Mutating a nanobody against a Streptomyces nucleotidyltransferase domain protein

The target was a polymerase beta nucleotidyltransferase domain-containing protein from Streptomyces.

Target sequence, possibly a single domain of the protein: MPYVEQILDQVLTCCSVNLTEVQLHVFGSAIKPDNRQPKDVDILLVYREGNLSLAHDICDRIRSLVTYPPIDILALSLEEERETNFIEGVNAKRFWPSEDAAN

Starting nanobody, numbered sequentially rather than by an antibody scheme: QLQLVESGGGLVQAGGSMRLSCAASRNIRLDIMGWHRQAPGKQRELVAKIVLGVTVYADSVKGRFTISRDNTKNTVYLQMNSLKVEDTAVYYCAARATNEFKDYWGQGTQVTVSS

Nothing was measured in an assay; every structure and every effect on binding was predicted by a model.

The starting nanobody served as the first baseline. Introduced into this binder, V51K was a large setback for predicted binding. V51, in CDR2, had rested against target L74, T84 and F86, whereas the lysine variant could not be placed reliably on the target. A long, charged side chain probably suited this mostly nonpolar patch poorly, and valine was retained.

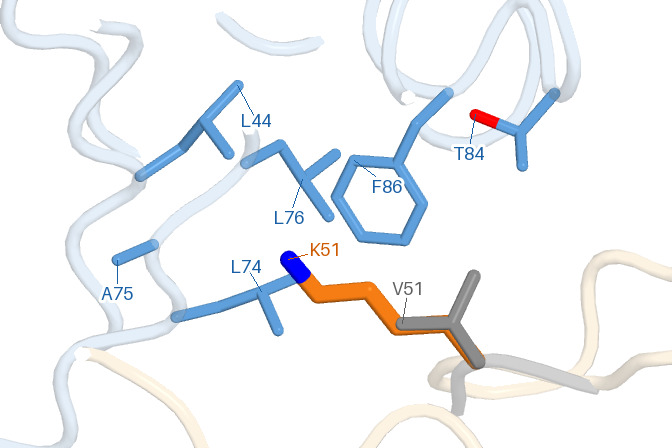
V51K laid onto the earlier design's pose near target L74, L76, T84 and F86, with the old side chain gray, the new one orange and target residues blue. The close-ups each come from a single predicted structure, whose polar contacts are dashed; the description keeps to bonds found in a majority of the models.

V54I, also in CDR2, seemed to enhance predicted affinity. Valine had touched target T84 and F86; isoleucine kept both contacts and reached G89 and V90 as well. Its extra carbon apparently covered more of the nonpolar surface, and this variant became the baseline.

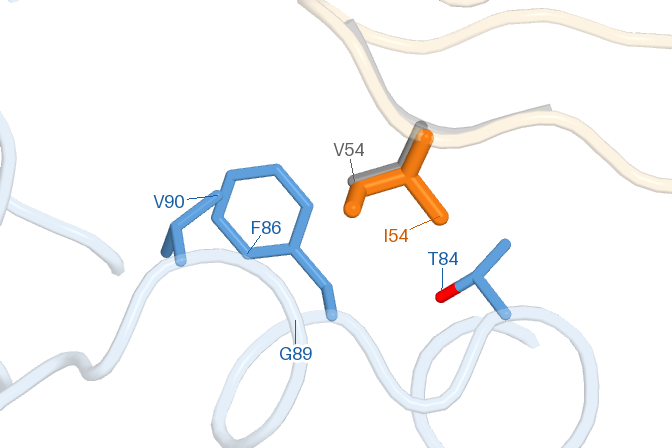
V54I beside target T84, F86, G89 and V90.

With L52V+I54V+F101V, the modeled hold of the binder on the target loosened. In CDR2, position 52 lost target F27 and position 54 lost target V90. In CDR3, F101 had spanned target Y47, L52, A55, H56, C59 and A75, of which valine reached only L52 and H56. Binder L30 picked up target I73, but the smaller side chains probably gave up too much packing overall. Their individual shares were not resolved, and all three were discarded.

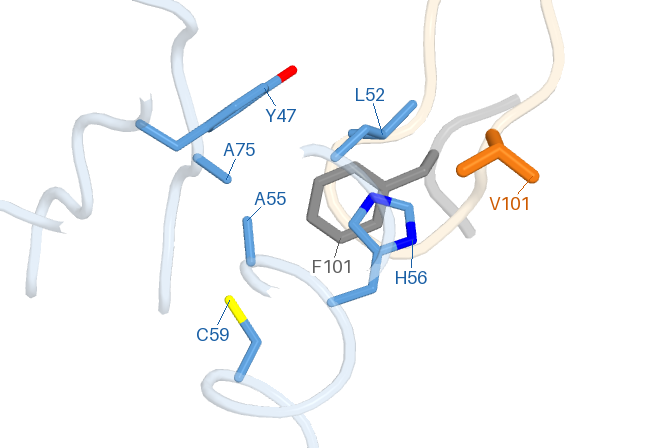
F101V among target Y47, L52, A55, H56, C59 and A75.

Modeling suggested that L30W+L52F+R96Y, compared with the baseline, greatly weakened binding. Previously, L30 in CDR1 had lain against target D72, binder L52 against target F27 and F86, and R96 in CDR3 had formed a salt bridge with target E80. The variant had no dependable binding geometry. Crowding by the aromatic rings or loss of the charge pair could have been responsible, and the baseline stood.

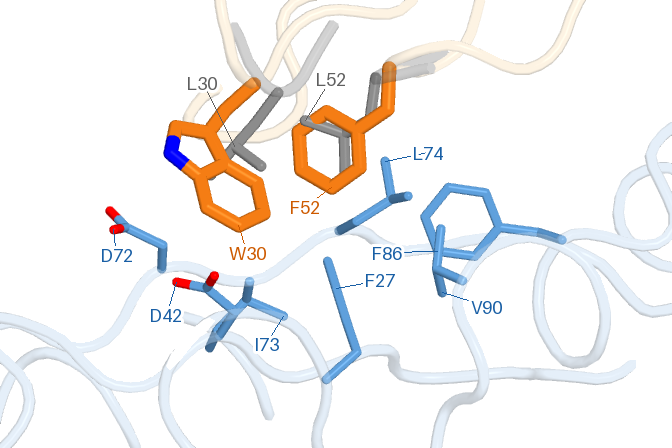
L30W and L52F with target F27, D72, L74 and F86.

For V56R, in CDR2, the predicted outcome was a loss of affinity. Arginine preserved valine's contact with target T84, leaned on target E83 and hydrogen-bonded to its backbone, but formed no salt bridge. Meanwhile, binder N99 lost its hydrogen bond to target R63. The local gains perhaps failed to repay that loss and the cost of confining a flexible, charged side chain. Valine stayed.

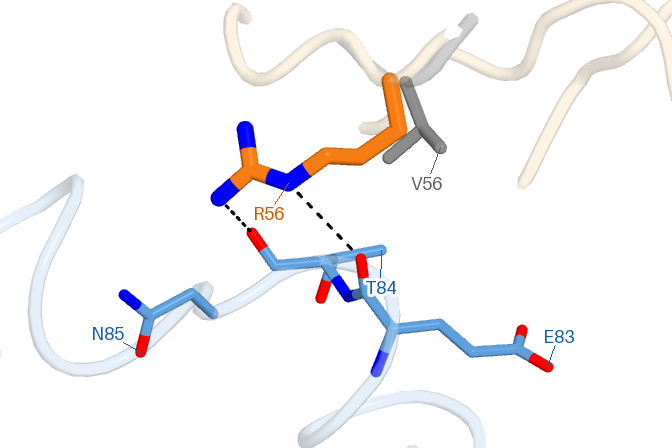
V56R next to target E83, T84 and N85.

Predicted binding went down with R29Q. This CDR1 arginine had formed salt bridges with target D42 and D72, while glutamine found no lasting partner. A neutral amide apparently could not replace a positive charge between two carboxylates, so the mutation was dropped.

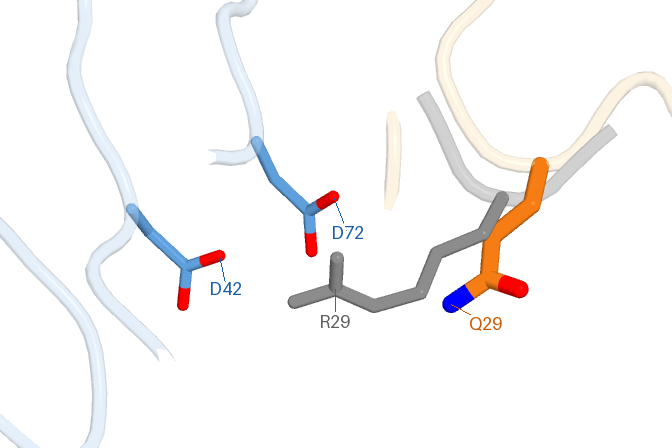
R29Q with target D42 and D72.

Introduced together, L30G+V51M+V56H were a severe setback for computed binding. Binder L30 had contacted target D72, V51 the patch around target L74 and F86, and V56 target T84. No trustworthy complex emerged for the variant. Glycine may have loosened CDR1, or the larger residues may have crowded CDR2, but the step did not distinguish these possibilities. None was kept.

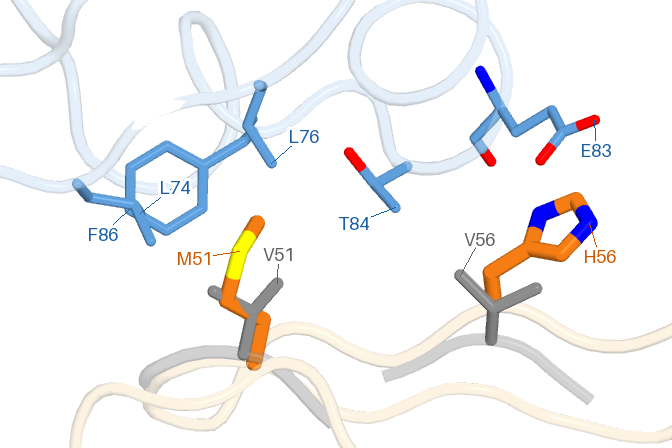
V51M and V56H near target L74, L76, E83, T84 and F86.

T98S, in CDR3, appeared to raise affinity in the model. Threonine had packed against target L74, whereas serine formed a hydrogen bond to the backbone of target A75. Both carry a hydroxyl, and removing the methyl group may have let the residue settle closer to the target strand. T98S joined V54I in the baseline.

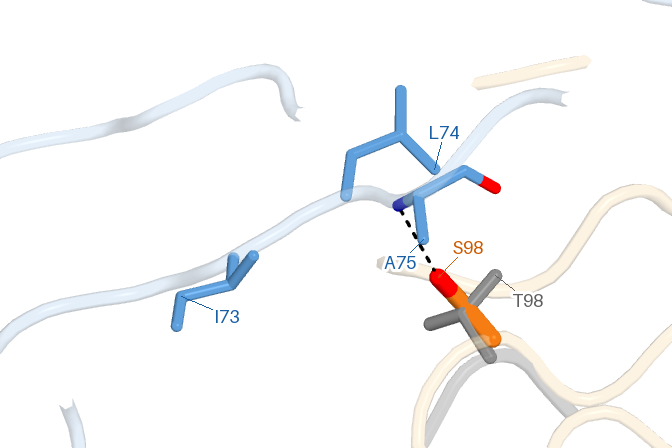
T98S alongside target I73, L74 and A75.

With S98D, the binder's predicted hold loosened sharply. Aspartate gave up the hydrogen bond to target A75 and formed a salt bridge with target R63. Binder N99 stopped packing against that arginine, although it gained a backbone hydrogen bond to target H56. Stripping water from a carboxylate beside the strand plausibly cost more than the new bonds returned. Serine remained.

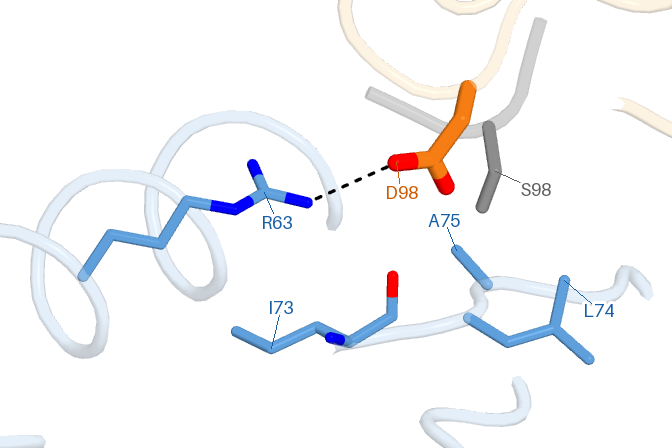
S98D with target R63, I73, L74 and A75.

The modeled complex suggested that R29S weakened binding relative to the baseline. Like glutamine, serine made no persistent contact, forfeiting the salt bridges to target D42 and D72. Contacts also shifted at binder V56, R96 and N99, but two neutral replacements with the same result pointed to the long, positive side chain as the missing feature. R29 was retained.

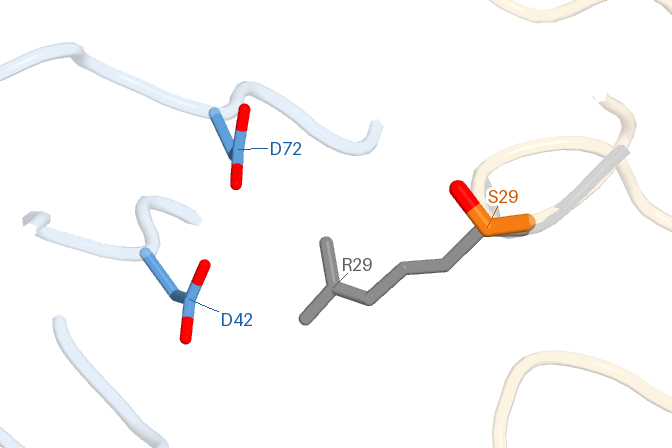
R29S with target D42 and D72.

For L30K, the prediction was reduced affinity. Lysine maintained leucine's contact with target D72 and added a salt bridge to it. However, binder R29 lost its bridge to target D42, binder I32 lost contact with target E80, and binder R96 exchanged a hydrogen bond to target A75 for one to Y47. A second positive charge may have disturbed an acidic site already served by R29, and leucine was kept.

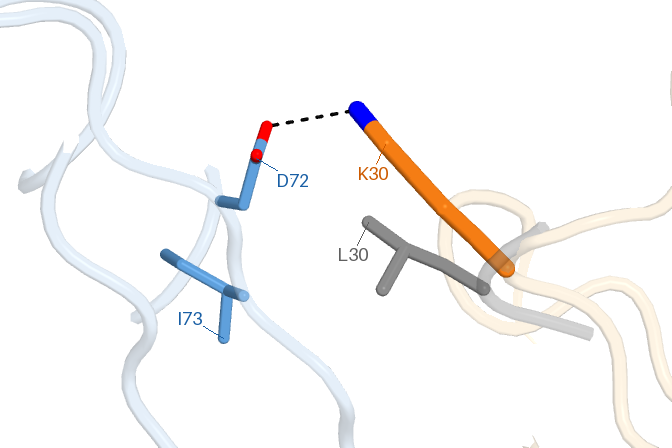
L30K beside target D72 and I73.

Computed binding went up with G53Y+A97G+N99S. In CDR2, tyrosine reached target V90, where glycine had made no stable contact. In CDR3, position 97 had no regular partner before or after. S99 gave up asparagine's packing against target R63 but kept a hydrogen bond to it and added a backbone hydrogen bond to target H56. Binder V51 lost target T84. The new contacts or altered loop flexibility could have helped, so the credit belonged to the set, and all three entered the baseline.

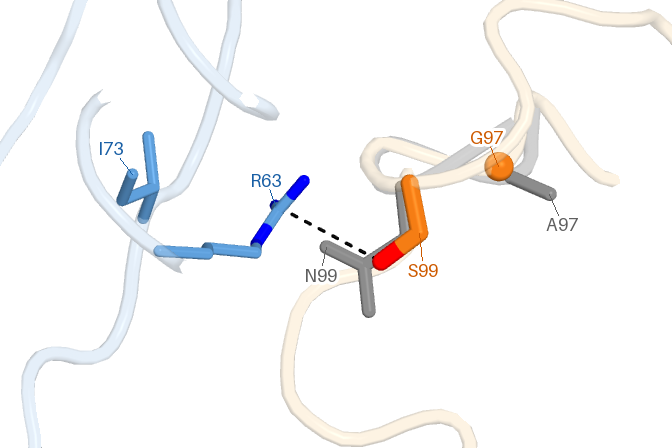
N99S and A97G near target R63 and I73.

Introduced into this baseline, E100Q was a neutral change for predicted binding. Glutamate and glutamine alike only grazed target H56, although binder S98 gained a contact with target L74. The charge at this CDR3 position seemed to matter little, and the baseline kept E100.

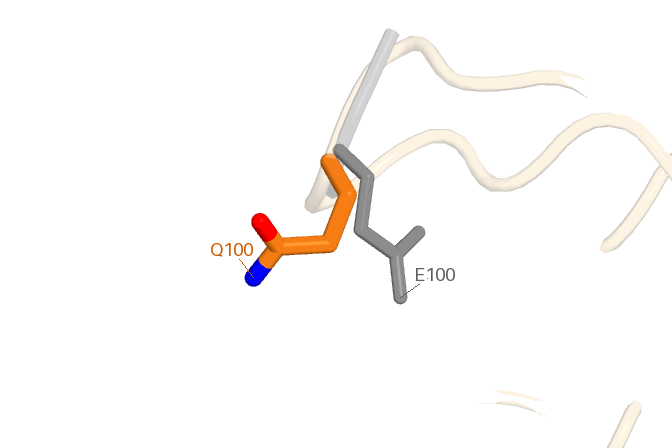
E100Q, with no target residue near enough to be drawn.

S99Y seemed to leave predicted affinity essentially intact. Tyrosine preserved the backbone hydrogen bond to target H56 and lay against target R63 instead of hydrogen-bonding to it. Binder R96 gained a hydrogen bond to target Y47, while binder S98 lost its bond to target A75 and binder F101 its contact with Y47. These changes may have roughly canceled, and serine stayed.

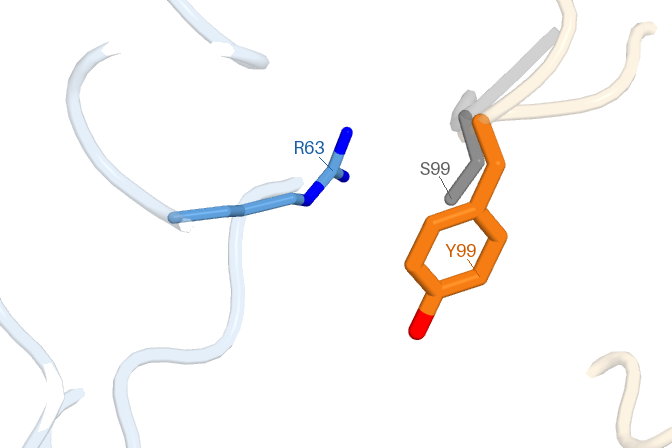
S99Y next to target R63.

With I32L, in CDR1, the modeled hold on the target tightened. Leucine touched target L76 and E80 just as isoleucine had, so the differences lay elsewhere. Binder L30 gained target F27 and L74, and binder V51 recovered target T84, although binder R96 lost a hydrogen bond to the backbone of target A75. Moving the side chain's branch point may have let its neighbors pack better. The mutation was carried forward.

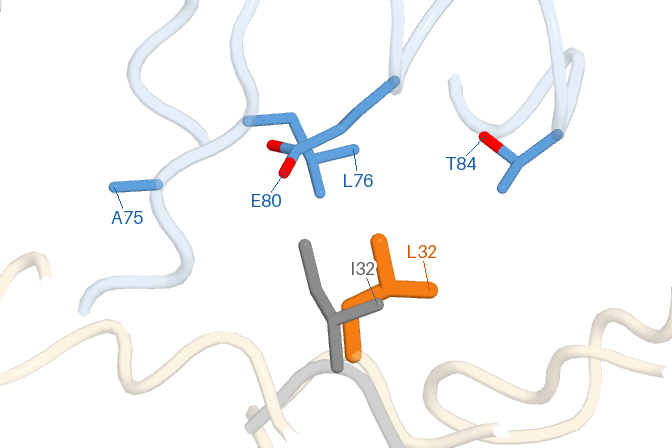
I32L with target A75, L76, E80 and T84.

Modeling indicated that L30V+V51Q+R96F bound far more weakly than the baseline. Binder L30 and V51 had between them covered target F27, D72, L74, T84 and F86, while binder R96 had bonded to target Y47 and E80. The variant's placement was too uncertain to assign contacts. Shorter reach at 30, polarity at 51 and loss of charge at 96 were all plausible causes, and the set was rejected.

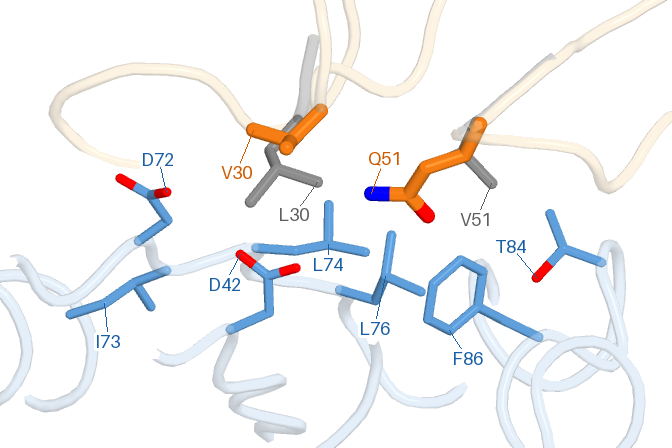
L30V and V51Q laid onto the earlier design's pose near target D72, L74, T84 and F86.

For K49Y, in CDR2, the predicted result was lower affinity. Lysine's salt bridge with target E83 became a hydrogen bond, and tyrosine also touched target T84. Binder V51 shifted from T84 to target L76, while binder L30 and R96 lost packing against target F27 and E80, respectively. The ring probably unsettled nearby packing as well as removing a charge pair, so lysine remained.

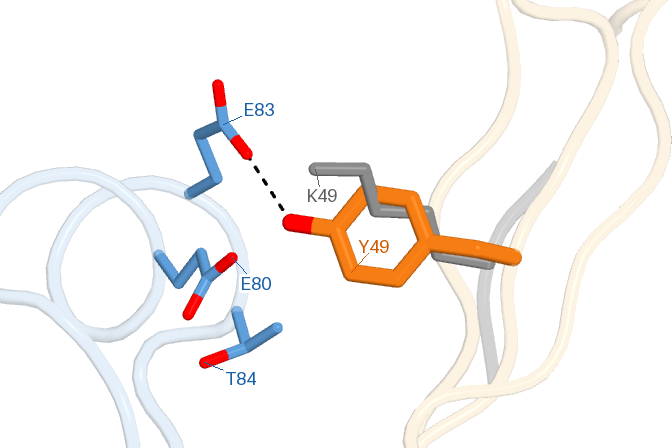
K49Y near target E80, E83 and T84.

Expected binding fell with S99G. In this baseline, serine's one steady interaction was the backbone hydrogen bond to target H56; glycine lost it and merely brushed target H56, C59 and R63. Binder S98 gained a hydrogen bond to the backbone of target I73, but binder L30, V51 and R96 each lost a packing contact. Glycine may have made the loop too flexible to hold a bond that both serine and tyrosine supported. It was not adopted.

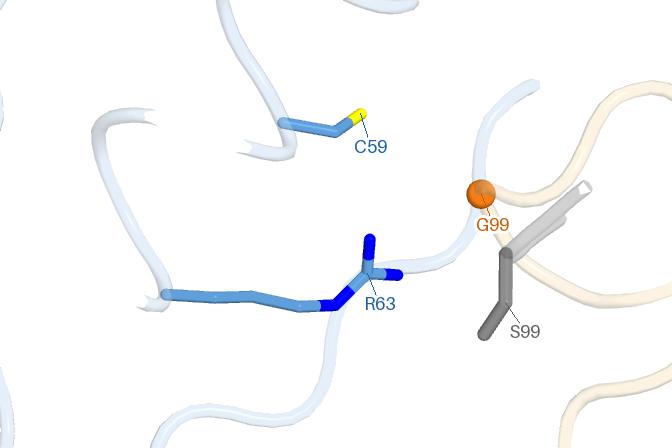
S99G with target C59 and R63.

The best design overall carried I32L+G53Y+V54I+A97G+T98S+N99S. It was predicted to bind far better than the starting nanobody, and its interface was modeled with confidence.

Final sequence: QLQLVESGGGLVQAGGSMRLSCAASRNIRLDLMGWHRQAPGKQRELVAKIVLYITVYADSVKGRFTISRDNTKNTVYLQMNSLKVEDTAVYYCAARGSSEFKDYWGQGTQVTVSS

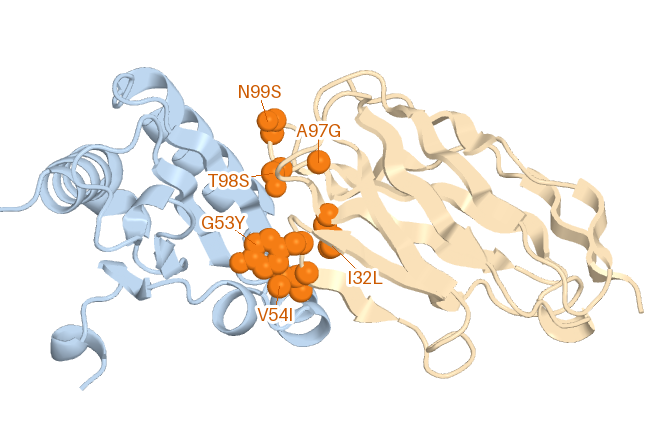
The whole final complex, with the target pale blue, the binder pale orange and side chains that differ from the start shown as orange spheres.

Taken together, the predictions favored a binder that covered the target's nonpolar surface around F27, L74, L76, F86 and V90 with well-fitted hydrophobic side chains. Binder L30, L32, V51, L52 and I54 supplied these, with V56 against target T84. Shape mattered, since leucine outperformed isoleucine at 32 and isoleucine outperformed valine at 54. Binder Y53 extended the coverage and F101 spread an aromatic ring across a second patch around target Y47 and H56, although neither position was tested alone.

The predictions also favored positive side chains opposite the target's acids: binder R29 at D42 and D72, binder K49 at E83 and, on less direct evidence, binder R96 at E80. In CDR3, they preferred a small, neutral serine at 98 beside the target backbone, and a residue at 99, serine or tyrosine, that maintained the backbone hydrogen bond to target H56. Binder position 100 tolerated losing its charge.

The changes to avoid, according to the model, were removing the binder's positive charge at 29 or 49, adding one at 30, 51 or 56, placing aspartate at 98 or glycine at 99, and shrinking several packing residues at once. A new salt bridge was not enough to improve predicted binding; the single mutations that helped were small changes of shape that preserved the side chain's chemistry.